# A nanobody against a Vibrionaceae FIST C-domain protein

The target was a FIST C-domain-containing protein from Vibrionaceae.

Target sequence: MFEPIEIDMDELLLAISLPELDSVPNGTFIPLGDIWGSPLQDSNFDALFVSGLFPEQSEKLVQVCAGKGLELVHFENPSNDLAAIHDVVLNLADKLFSDEMPNNIDIADIRNLNQSSDFLFAFNSKSSALDFMTAQEIGVIVGGVYLAHGGAELDEYEAVNKELTNHISEYGFLCSSFYGLGRSECTILLGVKG

Starting nanobody, numbered sequentially: QVQLQESGGGLVQAGGSLRLSCAASGQTRLISYMGWFRQAPGKEREFVALIKRFGGGTYYADSVQGRFTISRDNAETTVYLQMNSLKPEDTAVYYCAAARGLNSSRAEDLYYWGQGTQVTVSS

Co-folded model of the target and the binder:
Amino acid sequence: MFEPIEIDMDELLLAISLPELDSVPNGTFIPLGDIWGSPLQDSNFDALFVSGLFPEQSEKLVQVCAGKGLELVHFENPSNDLAAIHDVVLNLADKLFSDEMPNNIDIADIRNLNQSSDFLFAFNSKSSALDFMTAQEIGVIVGGVYLAHGGAELDEYEAVNKELTNHISEYGFLCSSFYGLGRSECTILLGVKG
Amino acid sequence: QVQLQESGGGLVQAGGSLRLSCAASGQTRLISYMGWFRQAPGKEREFVALIKRFGGGTYYADSVQGRFTISRDNAETTVYLQMNSLKPEDTAVYYCAAARGLNSSRAEDLYYWGQGTQVTVSS
């Protein structure tokens, strides 16, 4: 045989369930009322990005998803800022489906952060993320994802990376990239263990 | 590393009222939900009510809907359960709960728990 077989099973199948939304540009939108039904049961999604469930509902969904090998990723904001949650989830999804360089963020990075974390906190601005990270008694920040958007200069990108890295635990990680068409100021996702 | 301190339990006659309080301390910025569960002798712990610390989302068990009201203080570190029209079947140890993380696969891993406060409703 004359060439290595490239595995082409890396097409992302992403489900998204967010309150006060009815469609998404990339991925498959599932209304929260339908996540127990056939859309999720009948498809081989790699992940479900979700927000707006109460803890008991999330616990049940985790068990269903574990049985299917589906990565359940629950997004929060410390102030319950739904606009920030929407922006970050949609920016991350759009980046994951984008061919925009650098192409250095994939679903495995989100999975690794999710599996290391008790909480995933979404922020659509540097200031809101910094307010959280400098607050008292926030647990351990084990990692993050940062997307600089089209208005960011290289110096700003590097400064934000340095600031985030200073707050992430010594053995944690930061995945950083660009997404030119991102909503709001930036995309920051922080993984936290309490 | 969240500590929960309940108060307000006691003995009350059927039809009466009681107000439970729960104060959270420690890593309170990691608490997005707080609420109450209860456990009667010989029964499993059951859900009573939950509230988001920020915003207005509340959720109640069917058995208490319309009789119990969950609320929080302005600092969002104390939650209250106003219990009206109490019935003997409401007799239980009431546990304050605060969400630890939403990615856990088990209920006891989802919450920090208080020590519980006894509520006894006599007929």

All structures and binding effects here were computed rather than measured, and may be mistaken.

## The start of CDR3 and its surroundings

The first variant changed the binder's glycine 26 to histidine in CDR1 and arginine 100 to glutamine in CDR3. Gly26 had no stable contact, while Arg100 grazed the target's Asp118. The predicted verdict was greatly reduced binding, so the starting design remained the parent, the best design so far. The variant could not be placed reliably on the target, and the old contacts did not explain why.

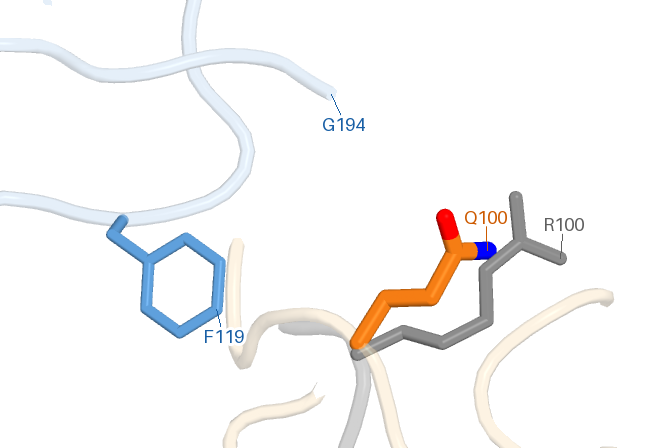
Arginine 100 to glutamine is shown with the old side chain gray, the new one orange, and the target's Phe119 and Gly194 blue. In every panel, a dashed line is a polar contact in that particular model; only those that persist from model to model count as bonds in the text.

Next, arginine 100 to asparagine alone replaced that same side chain beside the target's Asp118. With this substitution, the binder was predicted to grip far better, and it became the parent. Asn100 made no lasting contact itself, but the binder's Asn103 now met the target's His74 and Phe119 and hydrogen-bonded to its Leu120 backbone. The benefit was probably indirect, through a shift in the loop.

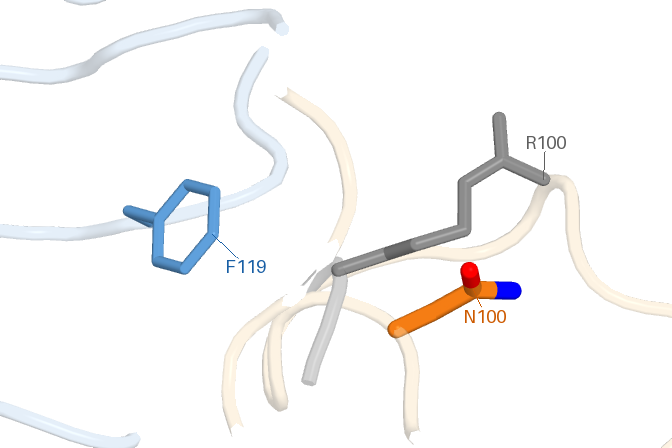
Arginine 100 to asparagine is shown near the target's Phe119.

Glycine 101 to glutamine came with serine 104 to proline. Gly101 had brushed the target's Asp118 and Phe119, and Ser104 had hydrogen-bonded to that aspartate. As modeled, the pair appeared to impair binding severely, and was dropped. No dependable complex emerged. Proline lacks serine's hydroxyl and both substitutions restrict the backbone, so either could have been responsible.

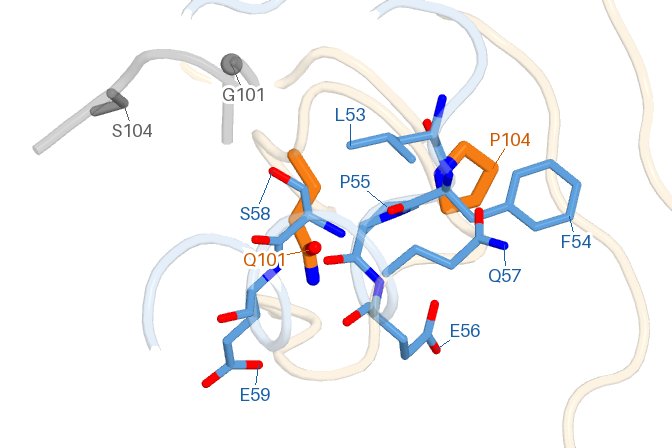
Serine 104 to proline and glycine 101 to glutamine are overlaid on the parent's pose beside target residues Leu53 through Glu59.

## Around the target's Pro55 and Phe119

Phenylalanine 54 to proline in CDR2 was paired with leucine 110 to valine in CDR3. The binder's Phe54 had rested against the target's Pro78, Phe119 and Phe121, and Leu110 against the target helix at Pro55, Glu56 and Glu59. The computed verdict was much weaker binding, and the parent stayed. The variant's position was uncertain, but both smaller side chains plausibly gave up nonpolar contact.

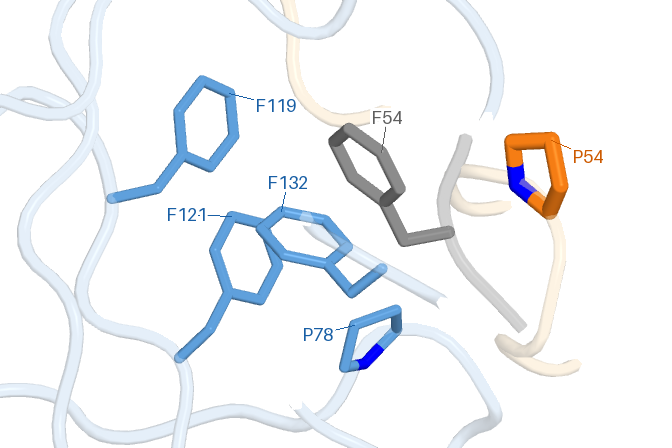
Phenylalanine 54 to proline is overlaid on the parent's pose near the target's Pro78, Phe119 and Phe121.

Another variant combined phenylalanine 54 to tryptophan, leucine 102 to glutamine and arginine 106 to aspartate. Phe54 had occupied the same aromatic patch, Leu102 had lain against the target's Pro55 and His74, and Arg106 had formed a salt bridge with the target's Asp118. With these changes, the binder was expected to hold far less well, and it was set aside. No clear binding geometry was found. Crowding, lost hydrophobic contact and charge repulsion were all possible causes.

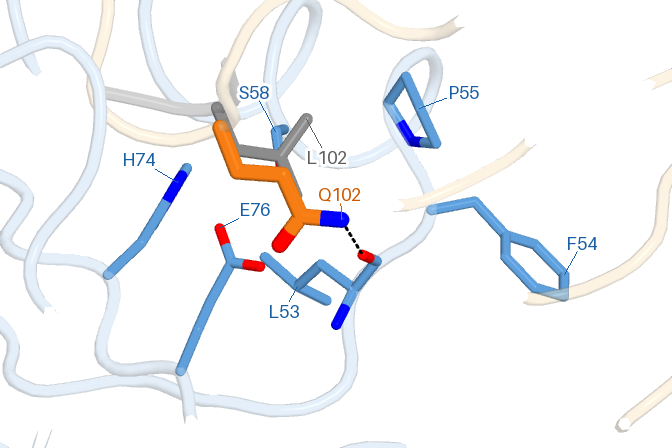
Leucine 102 to glutamine is shown among the target's Leu53, Pro55, Ser58 and His74.

Leucine 102 to lysine was then joined by tyrosine 111 to tryptophan. Both old residues had touched the target's Pro55, and Tyr111 had also hydrogen-bonded to the target's Glu56. In the model, this combination appeared to weaken binding sharply, leaving the parent in place. No trustworthy structure resulted, though a charge on a nonpolar surface or the missing tyrosine hydroxyl might have mattered.

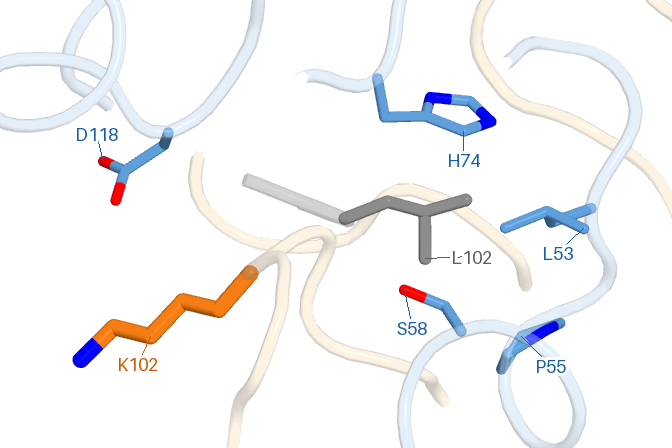
Leucine 102 to lysine is overlaid on the parent's pose near the target's Pro55, His74 and Asp118.

Glycine 101 to proline, by itself, altered the residue lightly touching the target's Asp118 and Phe119. The verdict was a large predicted loss of binding, and the variant was discarded. It had no well-defined placement, perhaps because proline's ring restricted a backbone shape that this version of CDR3 needed.

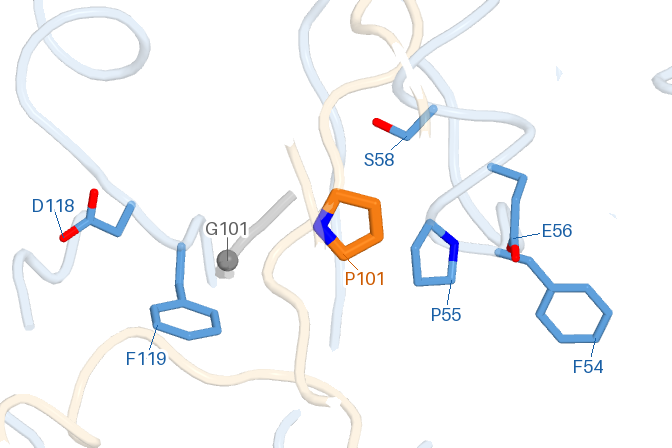
Glycine 101 to proline is overlaid on the parent's pose near the target's Pro55, Asp118 and Phe119.

## The loops along the rim of the site

Arginine 29 to isoleucine and serine 32 to arginine, both in CDR1, accompanied arginine 106 to isoleucine. Arg29 had contacted the target's Gly139 and Gly194, Ser32 its Phe119, and Arg106 its Asp118. With all three replaced, the predicted grip was far worse, and the parent was retained. The complex was too uncertain to interpret, although losing the salt bridge from Arg106 could have contributed.

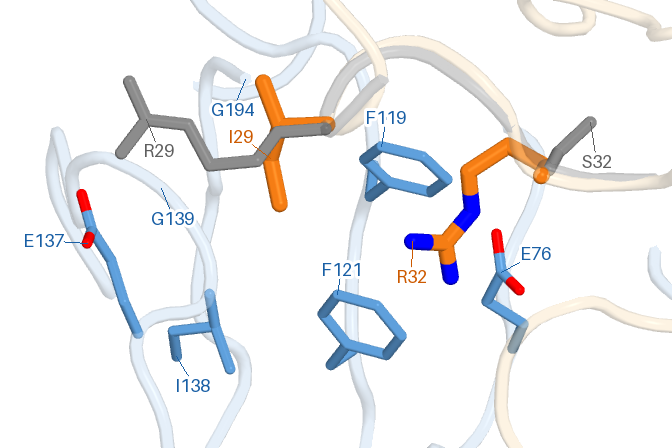
Arginine 29 to isoleucine and serine 32 to arginine are overlaid on the parent's pose near the target's Phe119, Glu137, Gly139 and Gly194.

The following variant carried glycine 57 to aspartate in CDR2, asparagine 100 to arginine, and glycine 101 to proline. Gly57 and Asn100 had lacked steady contacts, and Gly101 had only skimmed the target. The modeled trio appeared to enhance binding, and became the parent. Asp57 hydrogen-bonded to the target's Asn80, Pro101 settled against the target's Asp118 and Phe119, and Arg100 found no regular partner. Some contacts disappeared, including a backbone hydrogen bond from Asn103 to the target's Asp118. Since Pro101 alone had fared badly, its effect apparently depended on one or both companions.

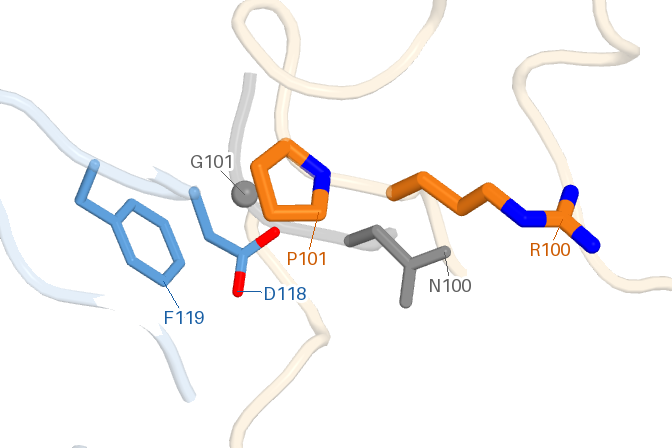
Glycine 101 to proline and asparagine 100 to arginine are shown beside the target's Asp118 and Phe119.

Leucine 110 to asparagine changed a residue now lying against the target's Ser58 and Glu59. The computed verdict was greatly reduced binding, so leucine stayed. No convincing bound arrangement emerged, but this lone substitution suggested that the target helix favored a larger, nonpolar neighbor over a short amide.

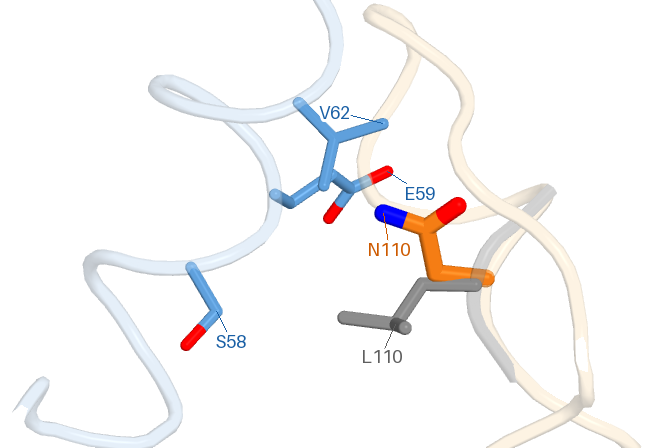
Leucine 110 to asparagine is overlaid on the parent's pose beside the target's Ser58, Glu59 and Val62.

Serine 32 to tryptophan enlarged a residue that just reached the target's Phe119. With it, the binder was predicted to grip about the same, and the parent was kept. Trp32 spread across the target's Leu53, Pro55, Ser58, His74 and Phe119 and hydrogen-bonded to its Glu76. Losses elsewhere, including Asn103's contacts with the target's His74 and Asn114, may have offset the gains.

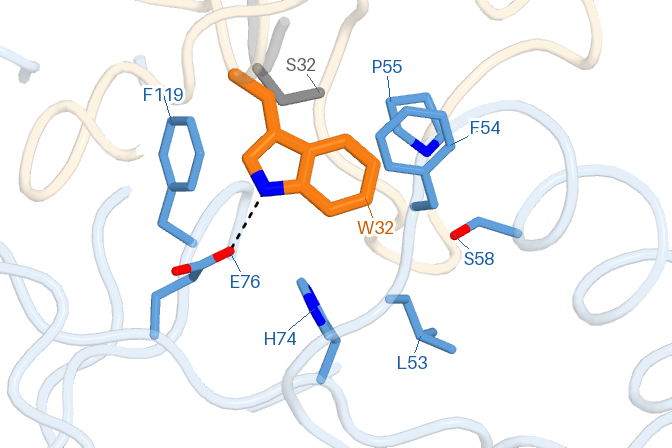
Serine 32 to tryptophan is shown among the target's Leu53, Pro55, His74, Glu76 and Phe119.

Arginine 29 to leucine, asparagine 103 to serine and alanine 107 to glycine came together. Arg29 had loosely touched the target around Glu137, Asn103 had hydrogen-bonded to the target's Asn114 and His74 backbone, and Ala107 had grazed the target's Val62. When modeled, the set appeared to impair binding greatly, and was not kept. Ser103 bonded instead to the target backbone at Ser117 and Asp118, and Leu29 met the target's Glu137 and Gly194. The binder's Leu30, Phe54 and Leu110 lost contacts, suggesting a less favorable seating.

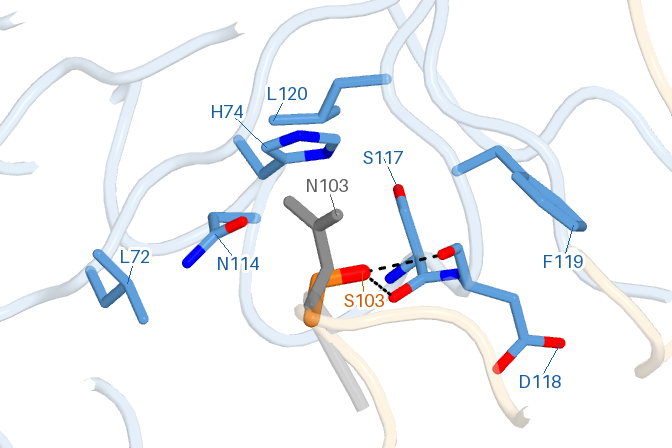
Asparagine 103 to serine is shown near the target's His74, Asn114, Ser117 and Asp118.

## The far side of CDR3 and neighboring loops

Arginine 106 to threonine was paired with alanine 107 to proline. In this parent, Arg106 formed a salt bridge with the target's Glu71, and Ala107 brushed the target's Val62. The predicted verdict was improved binding, and both were carried forward. Thr106 only grazed that valine and Pro107 had no persistent partner, so contacts did not explain the gain. Proline may have steadied the loop.

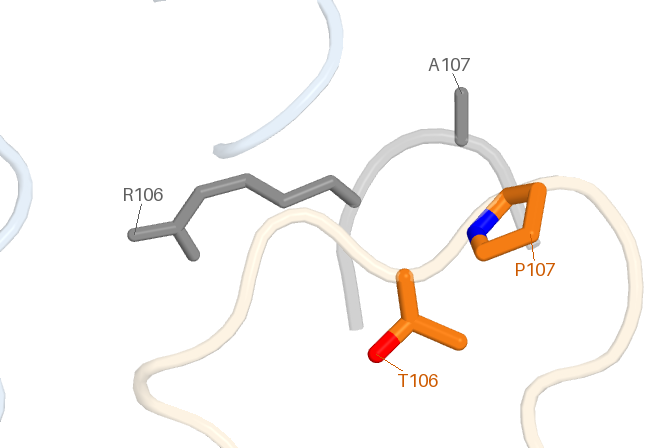
Arginine 106 to threonine and alanine 107 to proline are shown with the old binder overlaid on the new pose and no target residue close enough to draw.

Phenylalanine 54 to leucine came with glutamate 108 to asparagine. The binder's Phe54 had nestled against the target's Glu76, Pro78, Phe119 and Phe121, whereas Glu108 had no stable contact. With this pair, the binder was expected to grip much less well, and the parent stood. Its placement was unresolved. Loss of the aromatic ring seemed the likelier cause, but was not isolated.

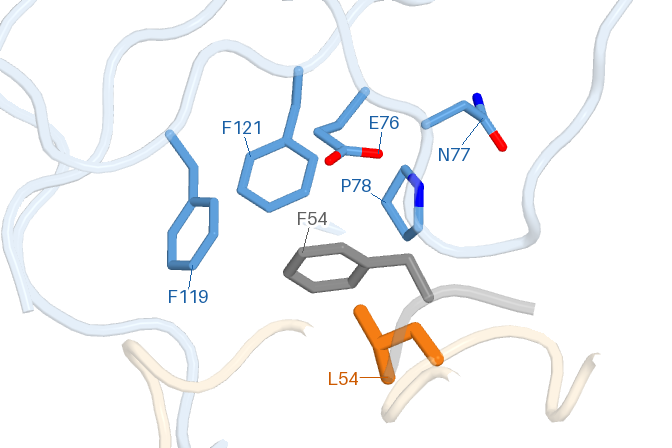
Phenylalanine 54 to leucine is overlaid on the parent's pose near the target's Glu76, Pro78, Phe119 and Phe121.

A further variant combined leucine 30 to proline, leucine 102 to proline and tyrosine 111 to glycine. Leu30 had touched the target's Asp118 and Gly194, Leu102 its Leu53, Pro55, Ser58 and His74, and Tyr111 its Pro55 and Glu56. The modeled changes appeared to weaken binding severely, and were dropped. Pro30 kept only the aspartate contact. Pro102, lacking an amide hydrogen, lost the backbone hydrogen bond to the target's Ser58, and Gly111 scarcely reached the target's Glu59. Neither covered the target's Pro55, which probably contributed.

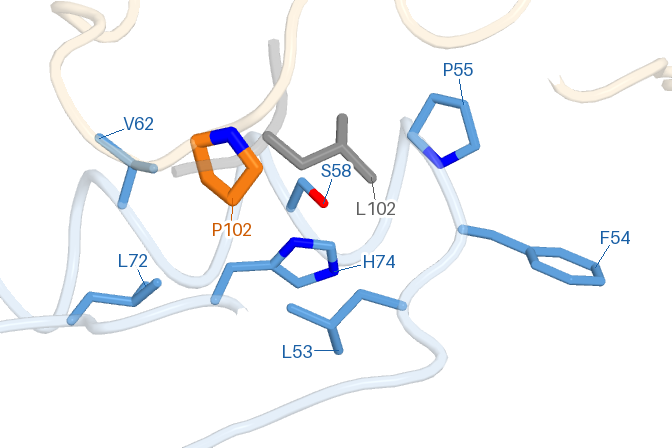
Leucine 102 to proline is shown among the target's Pro55, Ser58, Leu72 and His74.

## The interface as a whole

The best design carried glycine 57 to aspartate, glycine 101 to proline, arginine 106 to threonine and alanine 107 to proline, with Arg100 restored. Its interface was modeled with confidence, and it was predicted to bind far better than the starting nanobody.

Final sequence: QVQLQESGGGLVQAGGSLRLSCAASGQTRLISYMGWFRQAPGKEREFVALIKRFGGDTYYADSVQGRFTISRDNAETTVYLQMNSLKPEDTAVYYCAAARPLNSSTPEDLYYWGQGTQVTVSS

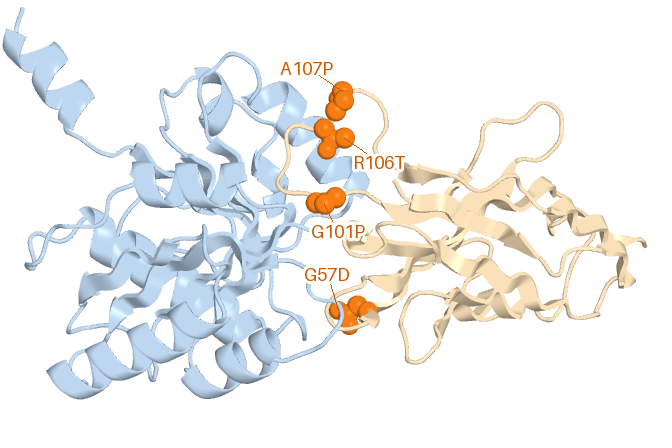
The final complex is shown with the target pale blue, the binder pale orange, and side chains differing from the start as orange spheres.

The predictions favored nonpolar and aromatic cover around the target's Pro55, supplied by the binder's Tyr33, Leu102, Leu110 and Tyr111, and phenylalanine at binder position 54 against the target's Pro78, Phe119 and Phe121. Of these, only Leu110 was tested alone. Around that core, the favored design had polar partners: Asn103 for the target's Asn114, Asp57 for its Asn80, and positively charged Arg29 and Lys52 for its Glu137 and Glu76, respectively.

The predictions argued against shrinking the core side chains or making them polar, and extra bulk at binder position 32 brought no net gain. They favored CDR3 prolines at 101 and 107 in particular combinations, but disfavored variants in which proline displaced a hydrogen-bonding residue at 102 or 104.